Researcher: The target is a DNA-binding protein from Clostridia, possibly a single domain of it: MKADKILPTEAAAIIGASPQFVRVGMQTGQLPIGAAVKMSSIWTYNISRDRLAEYVGRNIDGELQTLRKQRA

The starting minibinder is: SNMTLKEIVKESKKVLKEILAAKTIKGFGKAVSKFEKYFELAKEKPDFLEFPGFKGSSEDESKEDIKFDHFFSAIKKLLKEEEQ

The predicted pose of the binder on its target:
């Protein structure tokens, strides 16, 4: 169980952009928040908490907690 | 305003060039937003599922992100072939 895995939708909300901004940015290397890997027919997005916080220039722990409480 | 799928694909290739050439995050974001709009238009076309590069994700409405990834990958492939 990986309770601390950051999803593209969560990263998008923190950045203030669409989830597709995150997907495209990670695939092209223009958004340096982790790695995008294509496995079979599906892209997997490994988002680093530290790199995401560095990218937005602020602590994101509270924002992540809030996003996760709003999800069922 | 009433673009065909072929026209949407042609414009999407141009926007992908903008994405790849973007030198600022603001310019990148604008180009991605434009690409997203073309994806939304493309998926409304009746021949969208016949577009080369899709592998039978025709009825999986719960996998919208997969449809986007497939569309983006298909446009990347077409652009790469054009630049041969």
């Amino acid at each position: 169980m990986k309770a601390d895995k950051i999803l593209p939708t969560e990263a998008a909300a923190i950045i203030g952009a669409s989830p597709q901004f995150v997907r495209v940015g990670m695939q092209t290397g223009q958004l340096p928040i982790g790695a995008a890997v294509k496995m079979s027919s599906i892209w997997t997005y490994n988002i680093s908490r530290d790199r995401l916080a560095e990218y937005v220039g602020r602590n994101i722990d509270g924002e992540l907690q809030t996003l996760r409480k709003q999800r069922a | 305003s009433n673009m065909t799928l072929k026209e949407i694909v042609k414009e999407s290739k141009k926007v992908l060039k903008e994405i790849l050439a973007a030198k600022t995050i603001k310019g990148f974001g604008k180009a991605v937003s434009k690409f997203e709009k073309y994806f939304e238009l493309a998926k409304e076309k009746p021949d969208f599922l016949e577009f080369p590069g899709f592998k039978g994700s025709s009825e999986d409405e719960s996998k919208e992100d997969i449809k986007f990834d497939h569309f983006f990958s298909a446009i990347k492939k077409l652009l790469k072939e054009e630049e041969q």

Modeller: All structures and effects on binding here are computed predictions, not measurements.

Researcher: L20M+E36D in the binder: keep or toss, binding-wise?

Modeller: Either. Predicted binding is about the same, so the parent sequence stays. In helix 1, L20 grazes target T28 and Q30, while methionine grazes only T28. In helix 2, the shorter D36 still rests against target Q20 but loses E36's hydrogen bond to target S18, suggesting that bond is dispensable here.

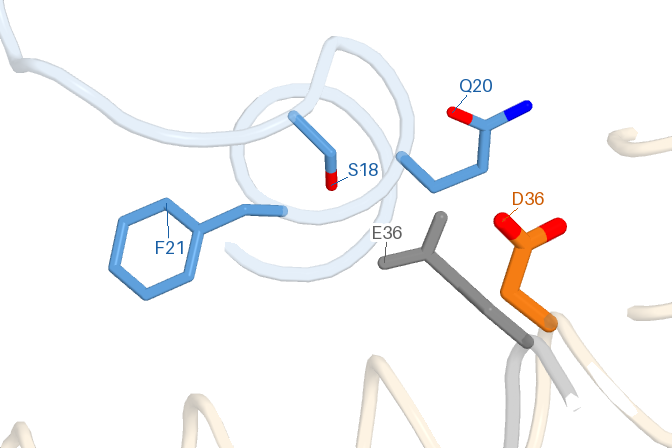
Binder E36D near target S18, Q20 and F21, with the old side chain gray, the new one orange and target residues blue. These views use one predicted model apiece and draw its polar contacts as dashes; the description keeps to bonds found in a majority of the models.

Researcher: Is it true, as my colleague thinks, that F68H binds more poorly than the parent sequence?

Modeller: No, it is predicted to bind more strongly, and it carries forward. In helix 4, F68 lies against target Q20 and V24. Histidine keeps only Q20, which binder V32 now also meets. A polar ring may suit that glutamine's amide better.

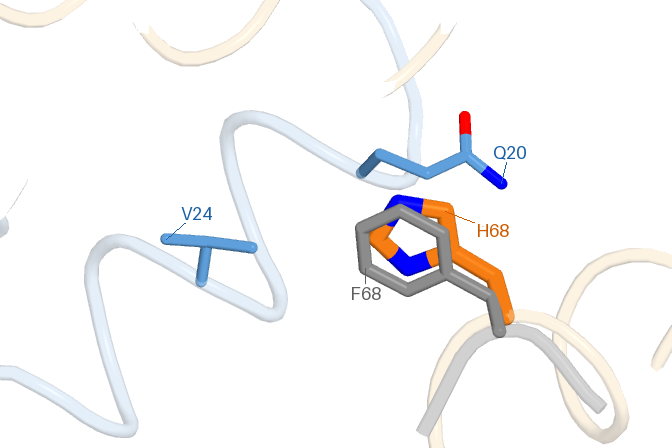
Binder F68H with target Q20 and V24.

Researcher: What happens to binding if we go with S73D?

Modeller: It improves in the prediction, so D73 joins the parent sequence. This helix 4 serine hydrogen-bonds to target W43. Aspartate keeps that bond, packs against the ring and adds a salt bridge to target K38. The charge pairing plausibly explains the gain.

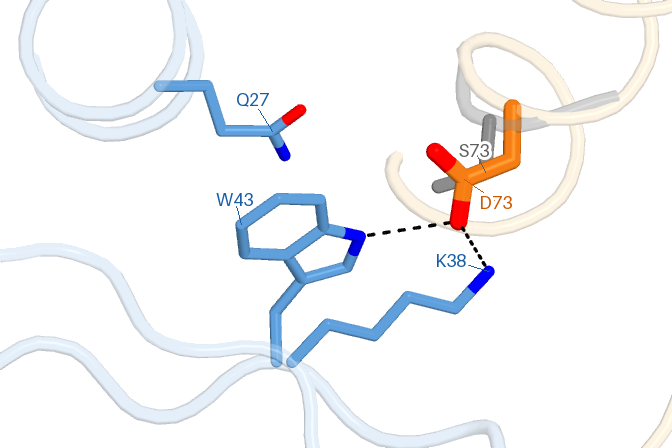
Binder S73D with target Q27, K38 and W43.

Researcher: D65H: keep or toss?

Modeller: Toss; predicted binding worsens. D65, in helix 4, hydrogen-bonds to target Q20 and leans on target R23. Histidine keeps only the R23 contact. Binder E61 and D69 lose their salt bridges to R23, and D69 stops packing against target Y45. New contacts, from binder I66 to target I42 and binder D69 to target Q27, apparently cannot compensate.

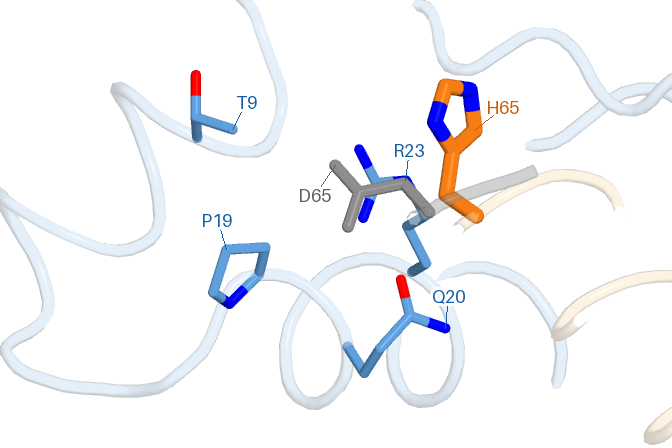
Binder D65H with target T9, P19, Q20 and R23.

Researcher: My colleague expects D65I to bind more poorly than the parent sequence. Is that so?

Modeller: Yes, far more poorly in the prediction, so D65 stays. Isoleucine still touches target R23, but its side chain cannot hydrogen-bond to target Q20, and binder E61 again loses its bridge to R23. Both replacements suggest that a small carboxylate helps organize this polar patch.

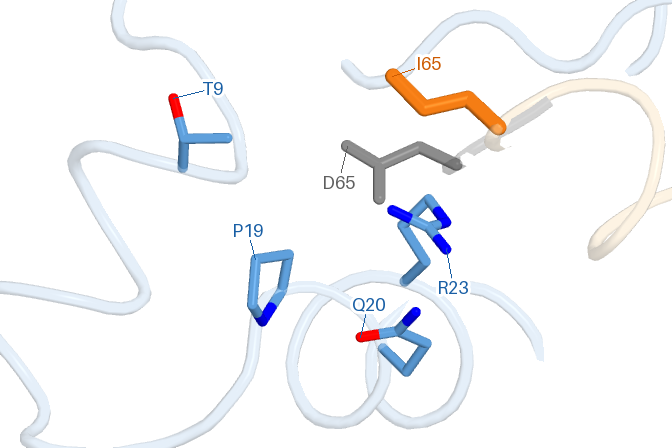
Binder D65I with target T9, P19, Q20 and R23.

Researcher: What happens with I19M+I66W?

Modeller: Modelled binding gets weaker, and neither is kept. In helix 1, I19 skims target V24, T28 and Q30, whereas methionine settles against V24. In helix 4, I66 has no stable partner and tryptophan only brushes target I42. Binder F28 and V32 gain packing on target T28 and F21, respectively, so the contacts don't explain the decline.

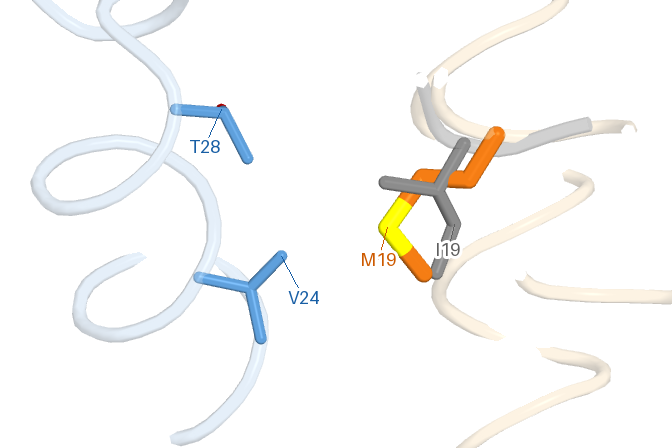
Binder I19M with target V24 and T28.

Researcher: E61D+F72Q: keep or toss?

Modeller: Toss; predicted binding worsens sharply, and the binder cannot be placed reliably. In the parent sequence, loop residue E61 forms a salt bridge with target R23, and helix 4's F72 covers target V24 and Q27. Shortening the acid or making the hydrophobic cover polar could each hurt; this step cannot separate them.

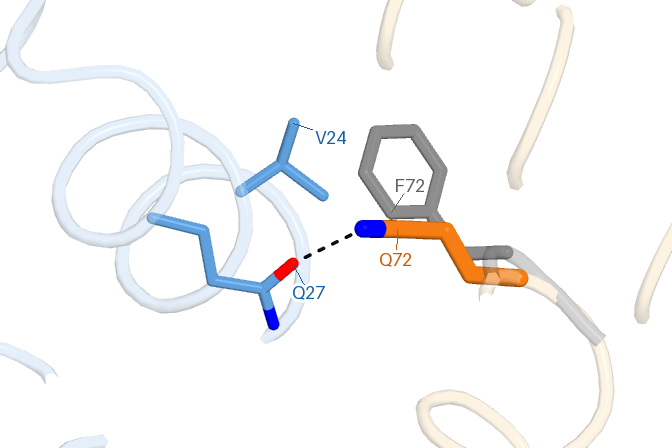
Binder F72Q with target V24 and Q27.

Researcher: My colleague thinks L16A+P52I binds more poorly than the parent sequence. What is your opinion?

Modeller: It is predicted to bind more strongly, and both substitutions carry forward. Neither position 16 in helix 1 nor 52 in helix 3 steadily touches the target, before or after, and binder F72 loses its packing on target Q27. The contacts don't explain the gain, though an effect on the binder's own fold is possible.

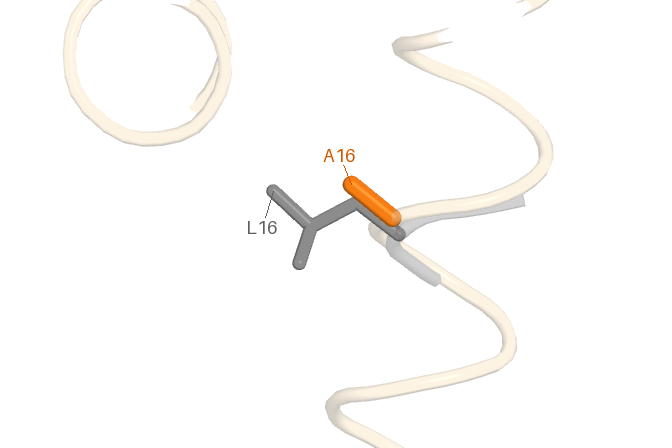
Binder L16A, with no target residue close enough to draw.

Researcher: What happens if we go with E36Q+D69N?

Modeller: Predicted binding gets much weaker, with no dependable placement, so both are dropped. Binder E36 ordinarily hydrogen-bonds to target S18 and touches Q20. Helix 4's D69 forms a salt bridge with target R23, packs against target W43 and Y45, and hydrogen-bonds to Y45. The amides remove both charges. Losing the bridge is a plausible cause, but neither substitution is isolated.

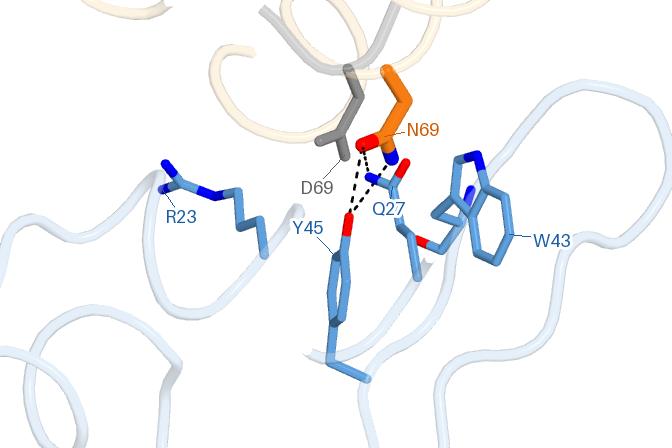
Binder D69N with target R23, Q27, W43 and Y45.

Researcher: H68E: keep or toss?

Modeller: Toss; computed binding is far worse. In the current parent sequence, H68 both packs against and hydrogen-bonds to target Q20. Glutamate pairs with target R23 instead, while binder E61 loses its bridge there. Hydrogen bonds from binder E36 to target S18 and binder D65 to target Q20 also vanish. Another acid may compete for the arginine and disturb the network.

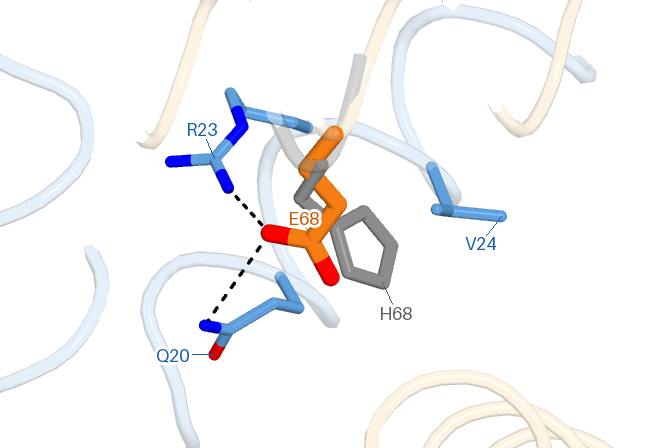
Binder H68E with target Q20, R23 and V24.

Researcher: Does H68Y+K76T bind more poorly than the parent sequence, as my colleague thinks?

Modeller: Yes, predicted binding falls greatly, so neither stays. Tyrosine lies against target Q20 and V24 without histidine's hydrogen bond to Q20. Further along helix 4, the short threonine loses K76's hydrogen bond to target Q27. Binder E61's bridge to target R23 and binder D65's bond to target Q20 also disappear. Either substitution could be responsible.

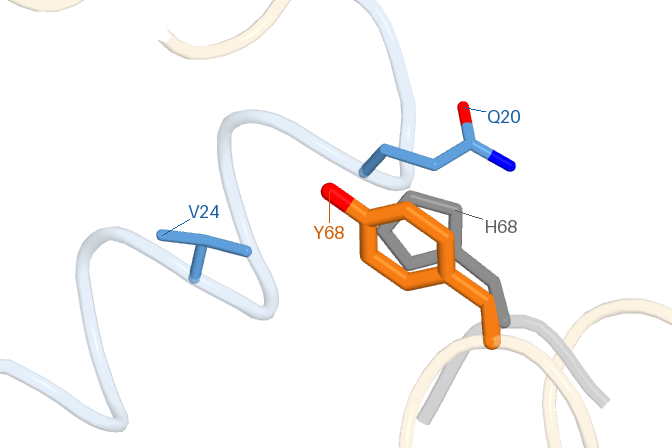
Binder H68Y with target Q20 and V24.

Researcher: What does H70V do to binding?

Modeller: Nothing really; the prediction is roughly unchanged, and H70 stays. This helix 4 histidine rests on target S41, while valine finds no lasting contact. Binder H68 also loses its hydrogen bond to target Q20, so neither interaction seems essential.

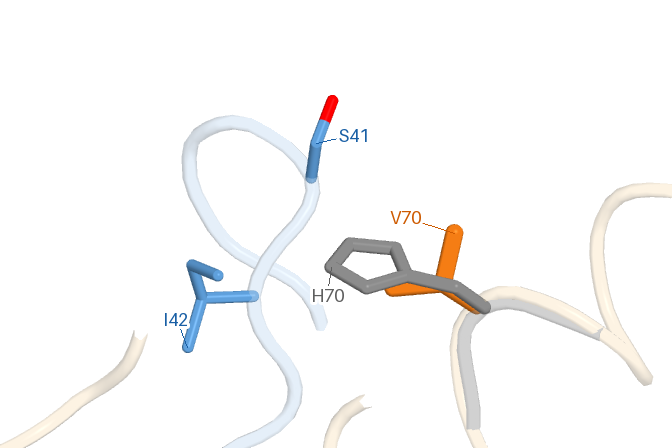
Binder H70V with target S41 and I42.

Researcher: E36D+D69L: keep or toss?

Modeller: Toss; predicted binding worsens greatly, leaving the binder's placement uncertain. Leucine cannot reproduce D69's salt bridge to target R23 or its hydrogen bond to target Y45. E36D shortens the reach toward target S18, but it is tolerated alongside L20M, so suspicion falls on D69L, without proof.

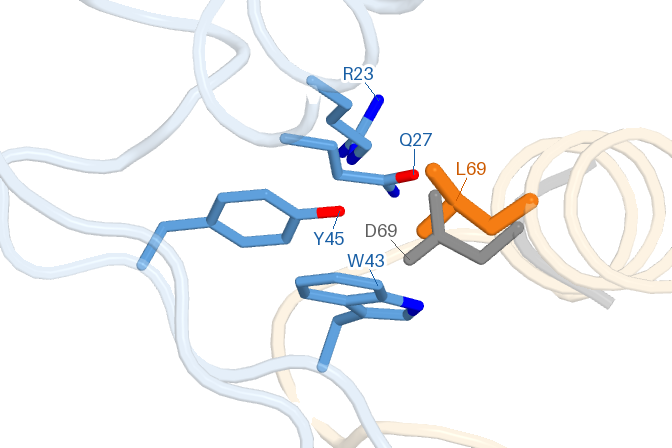
Binder D69L with target R23, Q27, W43 and Y45.

Researcher: Is my colleague right that G29L+D60V binds more poorly than the parent sequence?

Modeller: Yes, much more poorly by prediction, and both are discarded. G29 in helix 2 just reaches target F21, and loop residue D60 grazes target L7. The variant has no trustworthy modelled arrangement. Leucine might crowd F21, or valine might unsettle the loop, but those faint contacts cannot settle the cause.

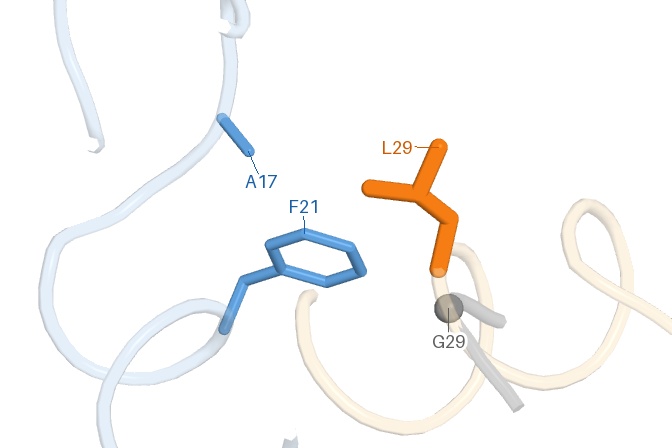
Binder G29L with target A17 and F21.

Researcher: What happens with H68T?

Modeller: Modelled binding gets much weaker, so H68 stays. Threonine touches target Q20 without the hydrogen bond, binder V32 shifts from target Q20 to F21, and binder I19 gains packing on target V24. Since H70V loses the same bond with little effect, histidine's shape together with its polarity probably matters more than that bond alone.

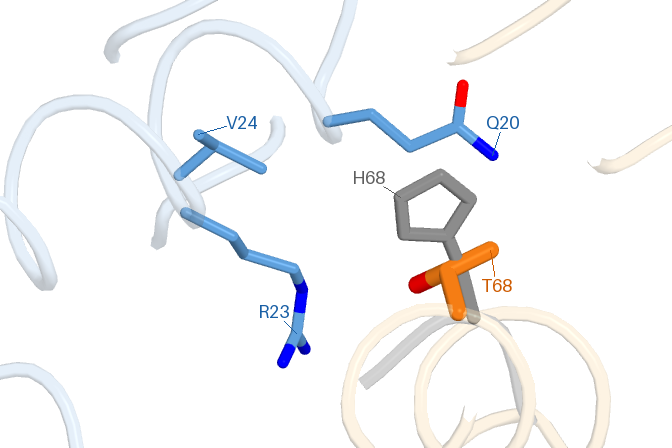
Binder H68T with target Q20, R23 and V24.

Researcher: I25T: keep or toss?

Modeller: Either. Predicted binding is essentially unaffected, and I25 remains. In helix 2, isoleucine sits against target F21, while the smaller, more polar threonine only skims target F21 and Y55. Close packing here appears optional.

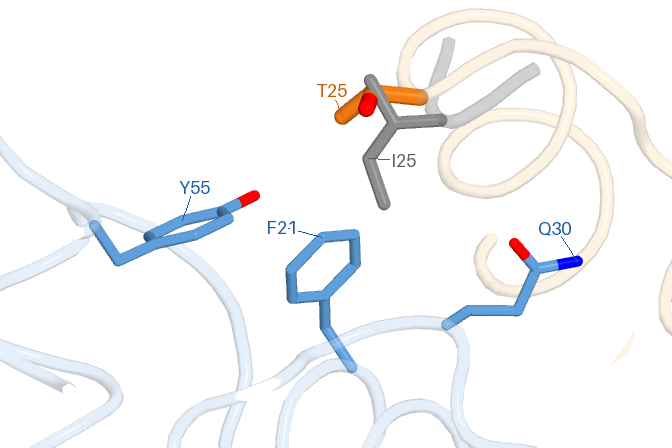
Binder I25T with target F21, Q30 and Y55.

Researcher: My colleague suspects S57E binds more poorly than the parent sequence. Do you agree?

Modeller: No, predicted binding is comparable, and S57 stays. This loop serine has no steady partner, and glutamate merely brushes target I42, whose side chain offers no charge to pair with.

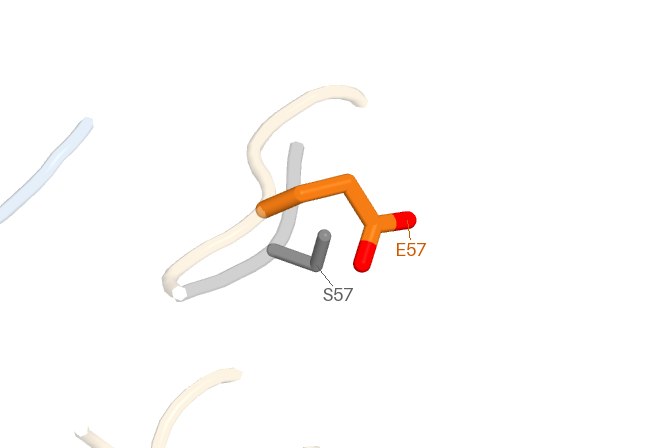
Binder S57E, with no target residue close enough to draw.

Researcher: What happens if we go with G29A?

Modeller: Computed binding is roughly unchanged, so G29 stays. Alanine's methyl turns a glancing contact between helix 2 and target F21 into packing. There seems to be room for a small side chain, but little reward.

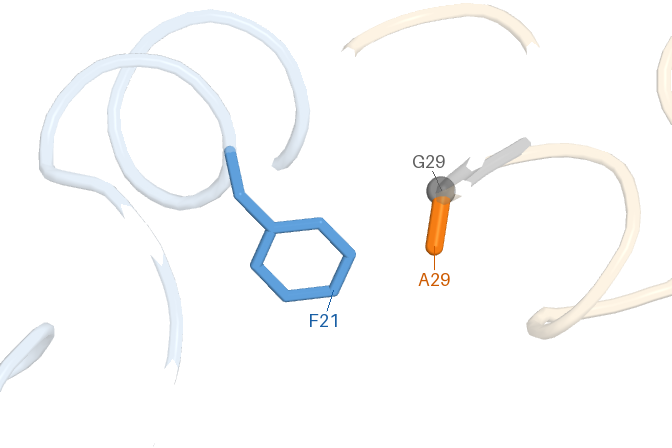
Binder G29A with target F21.

Researcher: Which design comes out best overall?

Modeller: The one carrying L16A+P52I+F68H+S73D, with a confidently modelled interface and far better predicted binding than the start: SNMTLKEIVKESKKVAKEILAAKTIKGFGKAVSKFEKYFELAKEKPDFLEFIGFKGSSEDESKEDIKHDHFFDAIKKLLKEEEQ

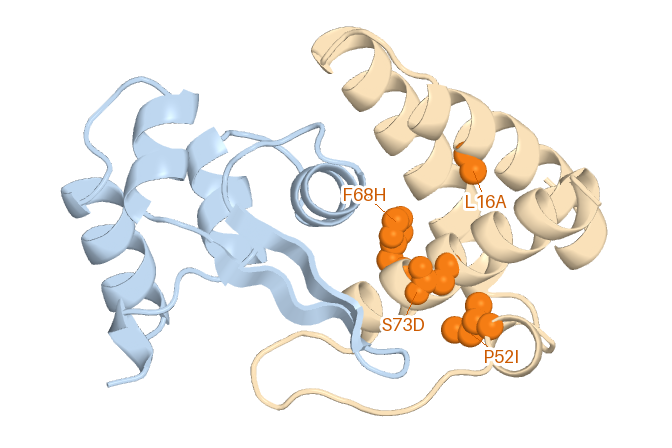
The final complex, with the target pale blue, the binder pale orange and side chains that differ from the start as orange spheres.

Researcher: What does this target want from a binder?

Modeller: The predictions favor a precisely placed polar face on helix 4. Binder D65 hydrogen-bonds to target Q20, binder D69 engages target R23, W43 and Y45, and binder D73 pairs with target K38 while bonding to W43. At binder position 68, beside target Q20, histidine does best among the residues tried. Binder E61 and K76 extend this network to target R23 and Q27, respectively, though neither is tested alone.

Next to that face, the favored design keeps hydrophobic side chains: binder F28 over target F21 and V24, with binder V32 and F72 also against V24. Glycine or alanine fits at binder position 29. Binder A16 and I52 are favored as a pair, away from the interface, while positions 25, 57 and 70 tolerate the substitutions tried.

The predictions argue against histidine or isoleucine at 65 and glutamate or threonine at 68. Less certainly, because the evidence comes from paired substitutions, they discourage removing the charge at 69, making 72 polar, shortening 61 or 76, or putting a bulky residue at 29. An added contact is no guarantee of better predicted binding, especially when it disturbs the network around target Q20 and R23.